# Variants of an antibody Fv modelled against a HicB-like antitoxin

The target was a bacterial protein containing a HicB-like antitoxin domain, of the kind found in toxin-antitoxin systems. The sequence used may represent one domain of the protein.

Target sequence: MKSTNTILHYYAIFDPALEGGYNVVFPSFPGCVTFGRTFEEAKIKAREVLELWIEELLQEGQDVPLYFHHPIVDEIEIKSPQKINDRLCVR

The site combined a helical surface with neighbouring strands. The helical part presented hydrophobic Val49, Leu52, Trp53 and Leu57 beside a largely acidic group of Glu55, Glu56, Gln59 and Glu60. The strands contributed Asp15, Asn23, Val25 and the stretch from Val33 to Phe35.

The binder was an antibody Fv, comprising the variable domains of a heavy chain (HC), which mainly faced the helical surface, and a light chain (LC), which mainly faced the strands.

Starting design: VH: QVQLVQSGAEVKKPGASVKVSCKASGYTLTSGLMNWMRQAPGQGLEWMGWIYLASGNTKYADKFQGRVTFTLDTSISTAYMELSRLRSDDTAVYYCARFRLVRPNNQYWGQGTLVTVSS VL: DVVMTQSPLSLPVTLGQPASISCRSSQSFNTILAKAAIHWYLQKPGQSPQLLIYKLSKRLSGVPDRFSGSGSGTDFTLKISRVEAEDVGVYYCMQSLNVQLTFGQGTKLEIK

Computed backbone of the complex, before any changes:
């Protein structure tokens, strides 16, 4: 694979799995996903899959979004719209 | 219309190598992943790895690491799988299949190549 | 590596009756991962495998709506609402996470 000098930045979400490890998604690329057994492995796998995904888009002449803004991640508090006692579970 | 056409059946002795070809017609091998799978008689599908068509980078399943090599000849739109040090349990139908990461519904499978390893 | 375990391995079904094939993964897929990485194949007798359901629940063009896929976590299901004669073959679930493919063992569907 030939690299360029251009550095691209995208955010990944690392979601802890119940059995350990991390599920990884990229908000900028729906469907681009991976998994690692540790956070460090998940970061390696994330870079690998993202590079392949973007390279395929470029090879096929598709647009690759350039990400110019940093996302803000925040917690949103709401009152529950329905009683959910039986629907709160760890799965 | 894309088709993947594989080379014909082969009979090999233990210890030999086999090289299966997978020729694309109606498409130049420039994007996606060429996966290789095999299926022993009466058994399920087993993934062997892939070659990335744009770069020629490879990923091999651990079981085959050190025995399998994937290559490309883009001038004739052909991918190759070579399996060395053959054993009788390598007897299987070998498939090539081109997958896309971004569009997983876009897949093309070869017709399969029977490789028989017998003494 | 992710292991995919199918049940049953053999599925005799009466024509017109429903069928259900289960696939369990060795690691959990949240809904987003499952909708990216879980797929189903049918291998009809004497043919190459063919994609049936991709991205958990999406039918490939030409696949009848009596086929449906669903699941989350470690449990995934392919359902056929009414089995027809052309449905005979071996069904495989497959996961594609980490750009590595892992197939289940296969479920042989037969008309009894």
């Amino acid at each position: 694979m030939k690299s360029t000098n251009t550095i691209l930045h995208y955010y990944a979400i690392f979601d802890p799995a119940l059995e350990g490890g991390y599920n990884v998604v990229f908000p900028s690329f729906p469907g681009c996903v991976t998994f690692g057994r540790t956070f460090e492995e998940a970061k390696i796998k994330a870079r690998e899959v993202l590079e392949l995904w973007i390279e395929e888009l470029l090879q096929e002449g598709q647009d690759v979004p350039l990400y110019f803004h940093h996302p803000i991640v925040d917690e949103i508090e709401i009152k529950s719209p329905q009683k959910i006692n039986d629907r709160l579970c760890v799965r | 219309q894309v088709q993947l056409v594989q080379s014909g059946a082969e009979v090999k002795k233990p210890g030999a190598s086999v090289k299966v070809s997978c020729k694309a017609s109606g498409y130049t091998l420039t994007s996606g992943l060429m996966n290789w799978m095999r299926q022993a008689p009466g058994q399920g599908l087993e993934w062997m790895g892939w070659i990335y068509l744009a770069s020629g980078n490879t990923k091999y399943a651990d079981k085959f690491q050190g025995r399998v090599t994937f290559t490309l000849d883009t001038s004739i739109s052909t991918a190759y799988m070579e399996l060395s040090r053959l054993r009788s349990d390598d007897t299987a139908v070998y498939y090539c299949a081109r997958f896309r990461l971004v569009r997983p519904n876009n897949q093309y499978w070869g017709q399969g190549t029977l490789v028989t390893v017998s003494s | 590596d992710v292991v995919m375990t199918q049940s049953p391995l053999s599925l005799p079904v009466t024509l017109g009756q429903p069928a259900s094939i289960s696939c369990r993964s060795s690691q959990s897929f949240n809904t987003i991962l499952a909708k990216a990485a879980i797929h189903w194949y049918l291998q009809k007798p004497g043919q190459s495998p063919q994609l049936l359901i991709y991205k958990l629940s999406k039918r490939l063009s030409g696949v009848p709506d009596r086929f449906s896929g669903s699941g989350s976590g470690t449990d995934f299901t392919l359902k056929i609402s009414r089995v027809e004669a052309e449905d005979v073959g071996v069904y495989y679930c497959m996961q594609s996470l980490n750009v590595q493919l892992t197939f289940g063992q296969g479920t042989k569907l037969e008309i009894k």

Numbering is sequential along each chain and follows no antibody scheme. Binder residues carry the prefix HC or LC, and residues without a prefix belong to the target. All structures and binding outcomes described here were computed, and none was measured. Each variant was compared with its parent, the best design at that point.

## The heavy-chain loops and the helical surface

With HC L101W, in CDR-H3, predicted binding was reduced. The parent's leucine lay against Leu52 and Trp53 while its backbone hydrogen-bonded to Glu56. Tryptophan kept these contacts, although HC Tyr52 lost its hydrogen bond to the Glu56 backbone. The large indole may have fitted this hydrophobic patch less comfortably, but the contacts gave no clear explanation.

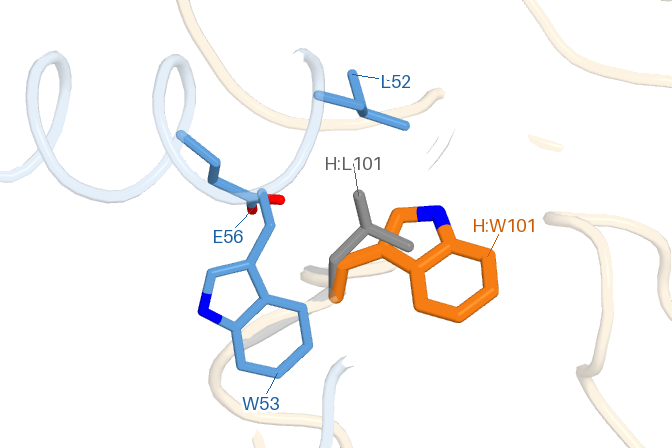
HC L101W, with the old side chain in gray, the new one in orange and target Leu52, Trp53 and Glu56 in blue. Only one of the repeated predictions is pictured each time, with dashes for its possible hydrogen bonds; the text goes by what most predictions agree on, which may be fewer bonds.

The CDR-H1 change HC S31H left predicted binding essentially unchanged. Serine had touched and hydrogen-bonded to Glu60, and histidine did the same with Gln59 instead, so one polar partner may have substituted for another. HC Ala54 lost contact with Gln59. The bond from HC Tyr52 to the Glu56 backbone also disappeared again, suggesting that its loss alone was not costly.

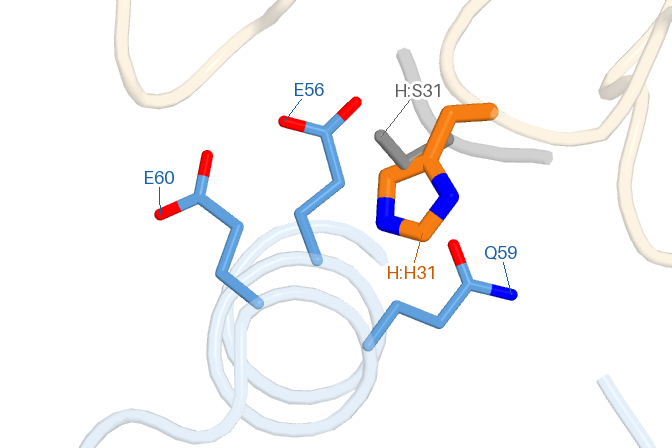
HC S31H with target Glu56, Gln59 and Glu60.

HC Y52R, in CDR-H2, was predicted to be tolerated, without a gain. Like tyrosine, arginine rested against Leu52 and Glu55, but it exchanged the hydrogen bond to the Glu56 backbone for salt bridges to Glu51 and Glu55. Elsewhere, HC Ser31 reached Gln59 and LC Ile32 left Val25. Charged groups must shed water to pair, which may have offset the attraction.

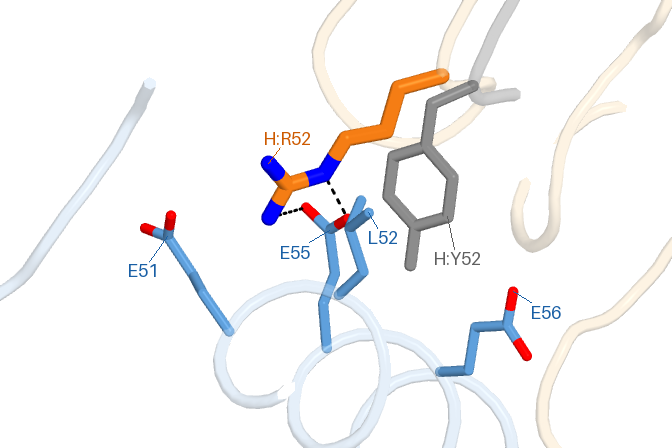
HC Y52R with target Glu51, Leu52, Glu55 and Glu56.

In the same loop, HC A54S made little difference to predicted binding. Serine preserved alanine's contact with Gln59 and added a hydrogen bond to Glu55, while HC Tyr52 gained one to the Leu52 backbone. A small hydroxyl group appeared compatible with these polar surroundings, though the new bonds may only have replaced bonds to water.

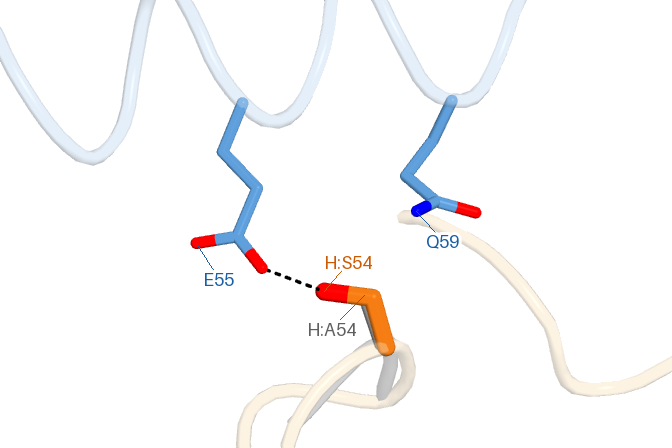
HC A54S with target Glu55 and Gln59.

When HC S31G was combined with HC A54V, predicted binding stayed about level. Glycine gave up serine's interactions with Glu60, whereas valine extended alanine's contact with Gln59 to include Glu55. HC Tyr52 lost its bond to the Glu56 backbone. The two changes could have cancelled each other, or each could have mattered little.

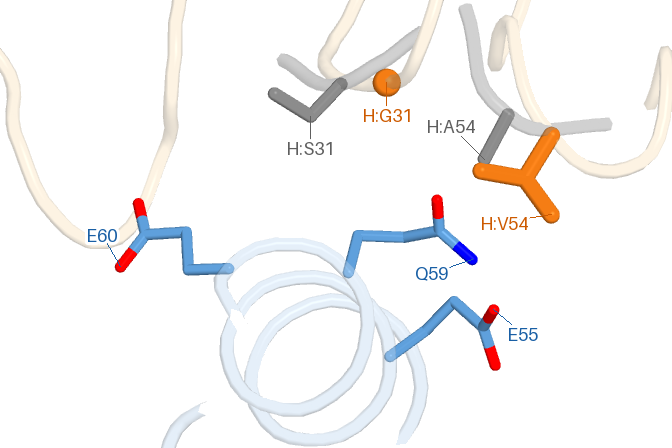
HC S31G and HC A54V with target Glu55, Gln59 and Glu60.

## CDR-L3 and CDR-H3

The CDR-L3 change LC N98R weakened predicted binding. In the parent, asparagine hydrogen-bonded to Thr34 and the backbone of Phe35. The variant could not be placed reliably on the target, so its contacts were unknown. A short amide plausibly suited the geometry of this strand better than a long, positively charged side chain.

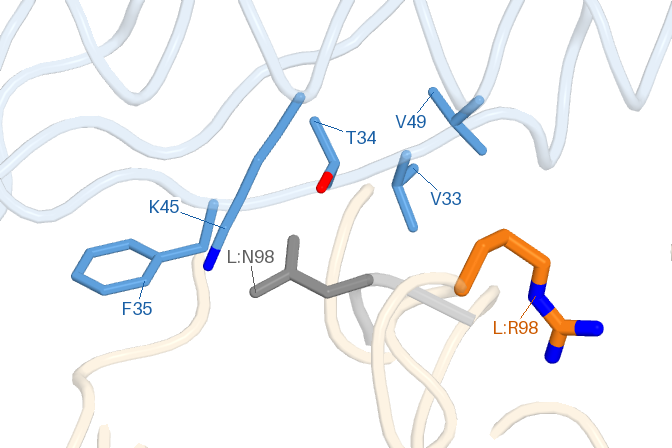
LC N98R with target Val33, Thr34, Phe35, Lys45 and Val49.

HC L101D was predicted to be severely damaging. Modelling gave no dependable arrangement of the complex, leaving only the parent's contacts as a guide. Aspartate would have removed leucine's hydrophobic contact with Leu52 and Trp53 and brought a negative charge close to Glu56, and either effect could have contributed.

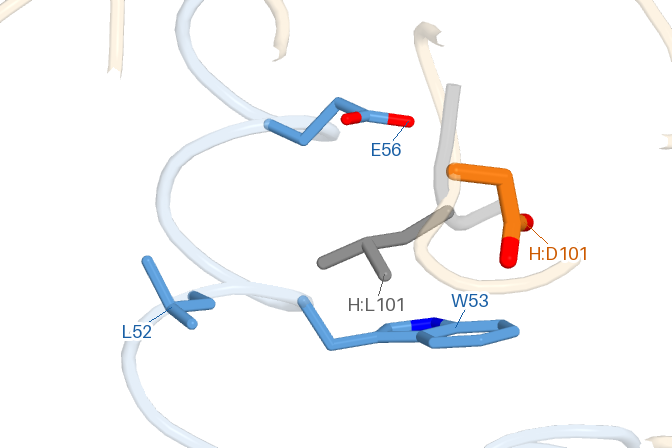
HC L101D, superimposed on the parent's pose, with target Leu52, Trp53 and Glu56.

## CDR-H1, CDR-H2 and the light-chain loops

Predicted binding was unchanged by HC T30Q in CDR-H1. Both threonine and glutamine merely grazed Gln59. The longer amide found no new partner, consistent with a side chain at the margin of the interface.

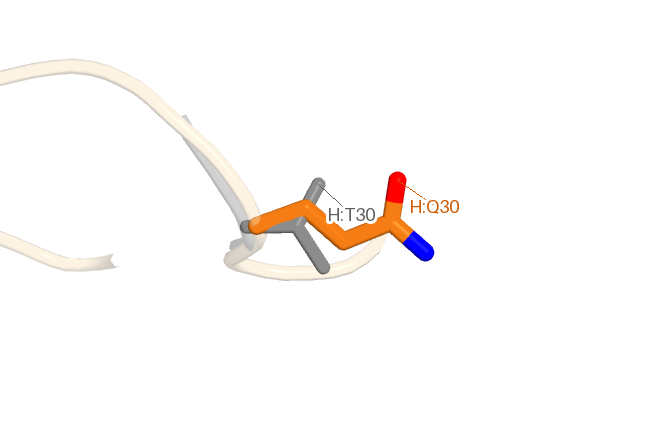
HC T30Q, with no target residue near enough to be drawn.

LC A36T, in CDR-L1, was predicted to be tolerated and roughly neutral. Threonine sat against Gly31 and Val33 as alanine had, so there appeared to be room for a small branched side chain. Contacts added elsewhere, between LC Asn30 and Asn23 and between LC Asn98 and Lys45, brought no evident advantage.

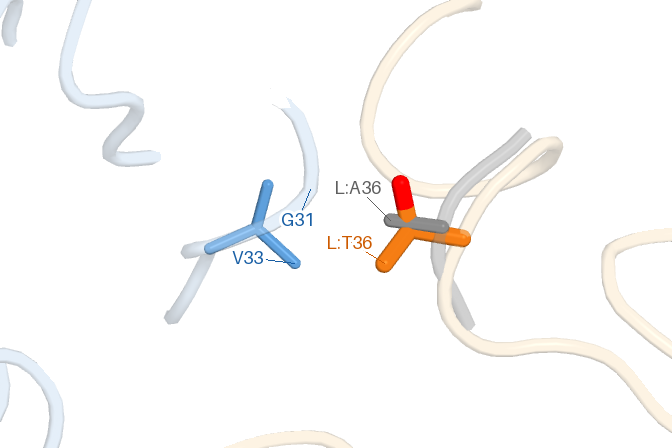
LC A36T with target Gly31 and Val33.

With HC Y52K, the modelled interface neither improved nor deteriorated appreciably. Lysine retained tyrosine's contact with Leu52 and formed a salt bridge to Glu55, but lacked the bond to the Glu56 backbone. LC Asn30 again reached Asn23 and LC Asn98 reached Lys45, while LC Leu97 lost Phe35. Tyrosine, arginine and lysine may all have served because each offers a nonpolar stretch ending in a polar group. The starting design remained the parent.

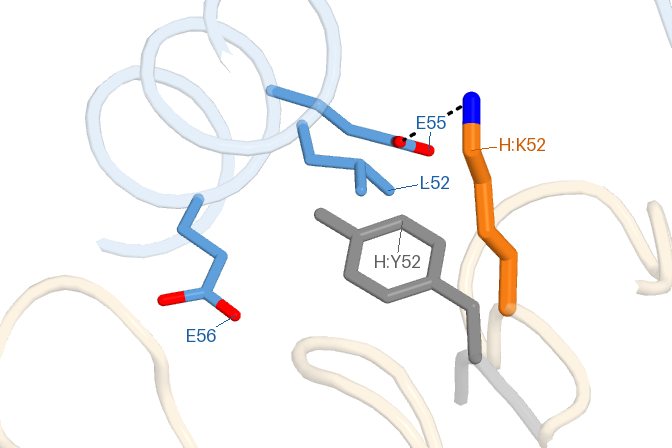
HC Y52K with target Leu52, Glu55 and Glu56.

Pairing HC N57K in CDR-H2 with LC L97I in CDR-L3 improved predicted binding. HC Asn57 had made no persistent contact, and lysine only brushed Glu48. Isoleucine covered Val33, Thr34 and Phe35 just as leucine had. Elsewhere, Gln59 gained a hydrogen bond with the HC Thr30 backbone and a contact with HC Ser31, and HC Tyr52 bonded to the Leu52 backbone. Positive charge near an acidic surface or a better fit against the strand could have helped, but neither change was tested alone. Both were carried forward in the new parent.

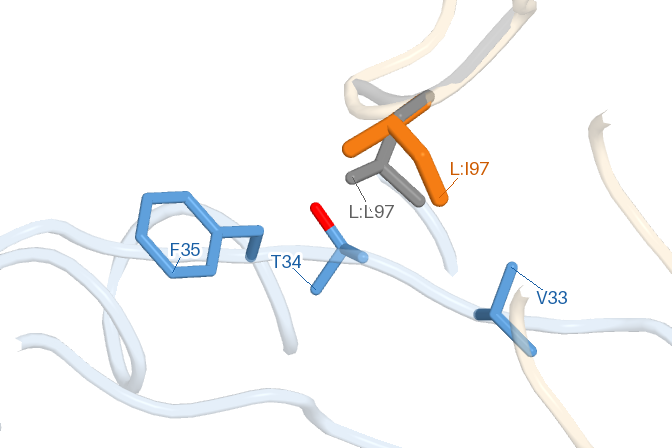
LC L97I with target Val33, Thr34 and Phe35.

## The helical surface and the strands beside CDR-L1

The modelled interface deteriorated with the pair HC S31L and HC R100Y.

Leucine stayed against Gln59 and Glu60 but could not reproduce serine's hydrogen bond to Glu60. In CDR-H3, tyrosine lay against Glu56 and lacked arginine's salt bridge to Glu60. The recently gained hydrogen bonds of HC Thr30 and HC Tyr52 were lost, as was the contact of HC Ala54 with Glu55. Depriving Glu60 of both polar partners was a plausible cause, although the changes were not separated.

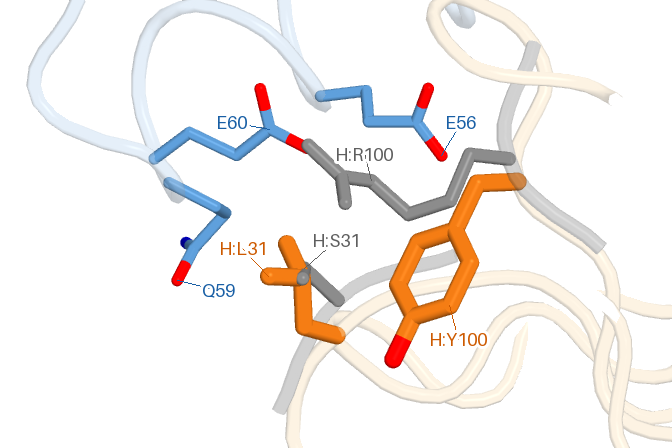
HC S31L and HC R100Y with target Glu56, Gln59 and Glu60.

For HC L101H together with LC N30Y, predicted binding was much weaker. Histidine kept the contact with Trp53 and the backbone bond to Glu56 but lost Leu52. In CDR-L1, tyrosine retained asparagine's hydrogen bond to Asp15 and leaned on Asp15 and Arg91 instead of Asn23. HC Arg100 gained contact with Glu60, but HC Thr30 and HC Ser31 lost their interactions with Gln59, and HC Ser31 its bond to Glu60. The earlier replacements of HC Leu101 pointed to the more polar histidine as a likely cause, without excluding a cost from the tyrosine.

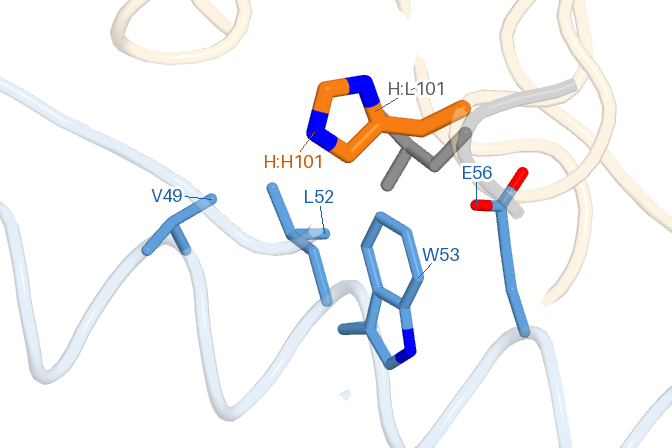
HC L101H with target Val49, Leu52, Trp53 and Glu56.

HC S31G with LC L33W was predicted to be damaging. Glycine abandoned serine's contacts with Gln59 and Glu60. In CDR-L1, tryptophan kept leucine's contacts with Asn23 and Val33, spread onto Val24 and Val25, and hydrogen-bonded to the Val24 backbone. HC Arg100 gained contact with Glu56, but the bonds from HC Thr30 to Gln59 and HC Tyr52 to Leu52 were lost, and HC Ala54 left Glu55. The glycine had been tolerated earlier, which cast suspicion on the bulky tryptophan, but that was with a different parent and accompanying change.

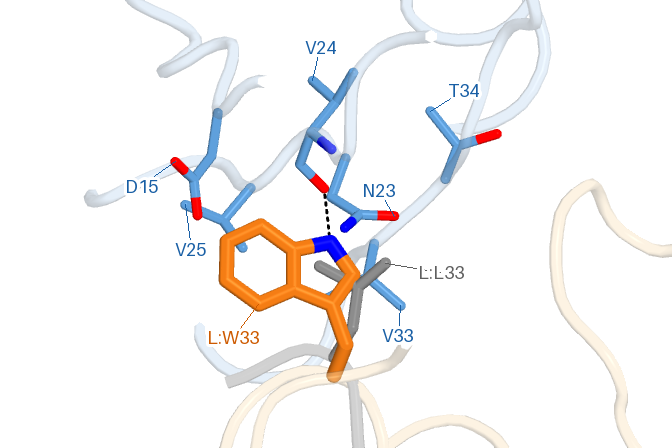
LC L33W with target residues including Asn23, Val24, Val25 and Val33.

LC A37L, also in CDR-L1, gave stronger predicted binding. Alanine had no lasting contact with the target, whereas leucine reached Val33, which already touched LC Leu33, LC Ala36 and LC Ile97. The longer aliphatic side chain probably filled out this hydrophobic cluster, outweighing the loss of contact between LC Ile32 and Val25. This variant became the parent.

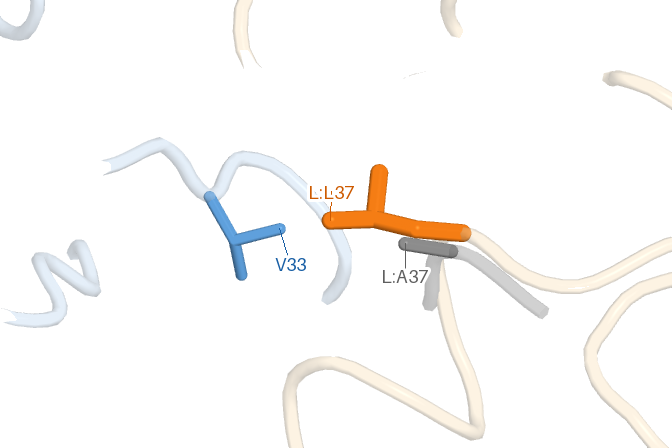
LC A37L with target Val33.

HC R100S was predicted to be advantageous. Arginine had lain against Glu56 and formed a salt bridge to Glu60. Serine instead hydrogen-bonded to Glu56, and HC Arg103 took up a salt bridge to Glu60. The small polar residue thus seemed to let CDR-H3 engage both glutamates, a compensation not seen in the variant containing HC Tyr100. The change was retained.

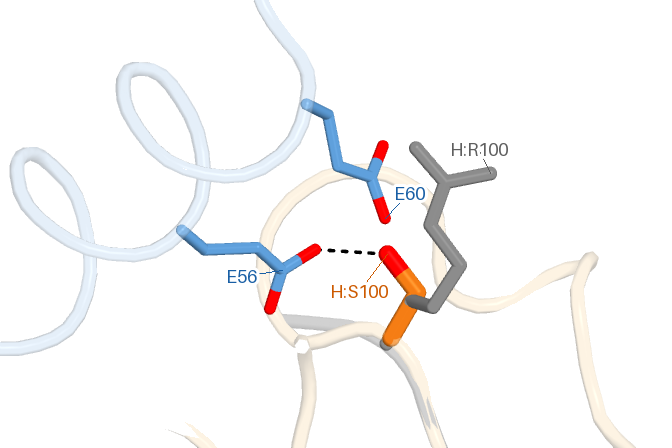
HC R100S with target Glu56 and Glu60.

## The whole interface

The best design overall carried HC N57K, HC R100S, LC A37L and LC L97I. Its predicted binding was much stronger than that of the starting design, and its interface was modelled with moderate confidence.

Final design: VH: QVQLVQSGAEVKKPGASVKVSCKASGYTLTSGLMNWMRQAPGQGLEWMGWIYLASGKTKYADKFQGRVTFTLDTSISTAYMELSRLRSDDTAVYYCARFSLVRPNNQYWGQGTLVTVSS VL: DVVMTQSPLSLPVTLGQPASISCRSSQSFNTILAKALIHWYLQKPGQSPQLLIYKLSKRLSGVPDRFSGSGSGTDFTLKISRVEAEDVGVYYCMQSINVQLTFGQGTKLEIK

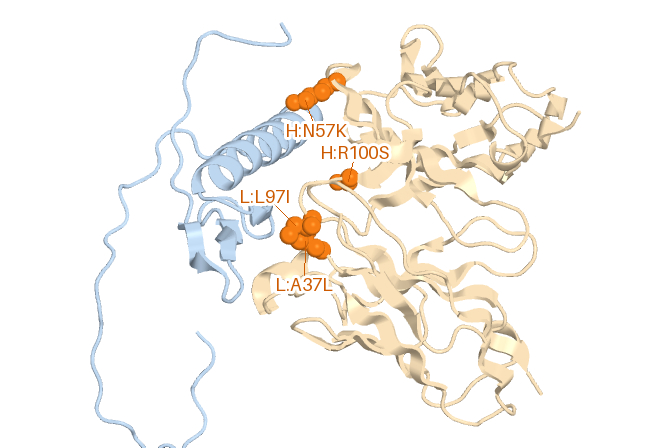
The final complex, with the target in pale blue, the binder in pale orange and side chains that differ from the start as orange spheres.

On the helical surface, the predictions favored aliphatic contacts flanked by polar partners for the glutamates. HC Leu101 covered Leu52 and Trp53, supported by HC Trp50 and HC Val102, which were never varied. Small, polar HC Ser100 bonded to Glu56, while HC Ser31, HC Arg98 and HC Arg103 engaged Glu60. HC position 52 accepted tyrosine, arginine or lysine, and HC positions 30 and 54 also allowed some latitude.

On the strands, the predictions favored hydrophobic side chains around Val33, notably LC Leu37 alongside LC Leu33 and a small residue at LC position 36, with the short amide of LC Asn98 bonding to Thr34 and Phe35. LC Ile97 and HC Lys57 were supported only as a pair.

The predictions argued against aromatic or acidic replacements for HC Leu101, against arginine at LC position 98 and, less certainly, against tryptophan at LC position 33 or stripping Glu60 of its polar partners. Extra polar bonds to Glu55 did not in themselves improve predicted binding.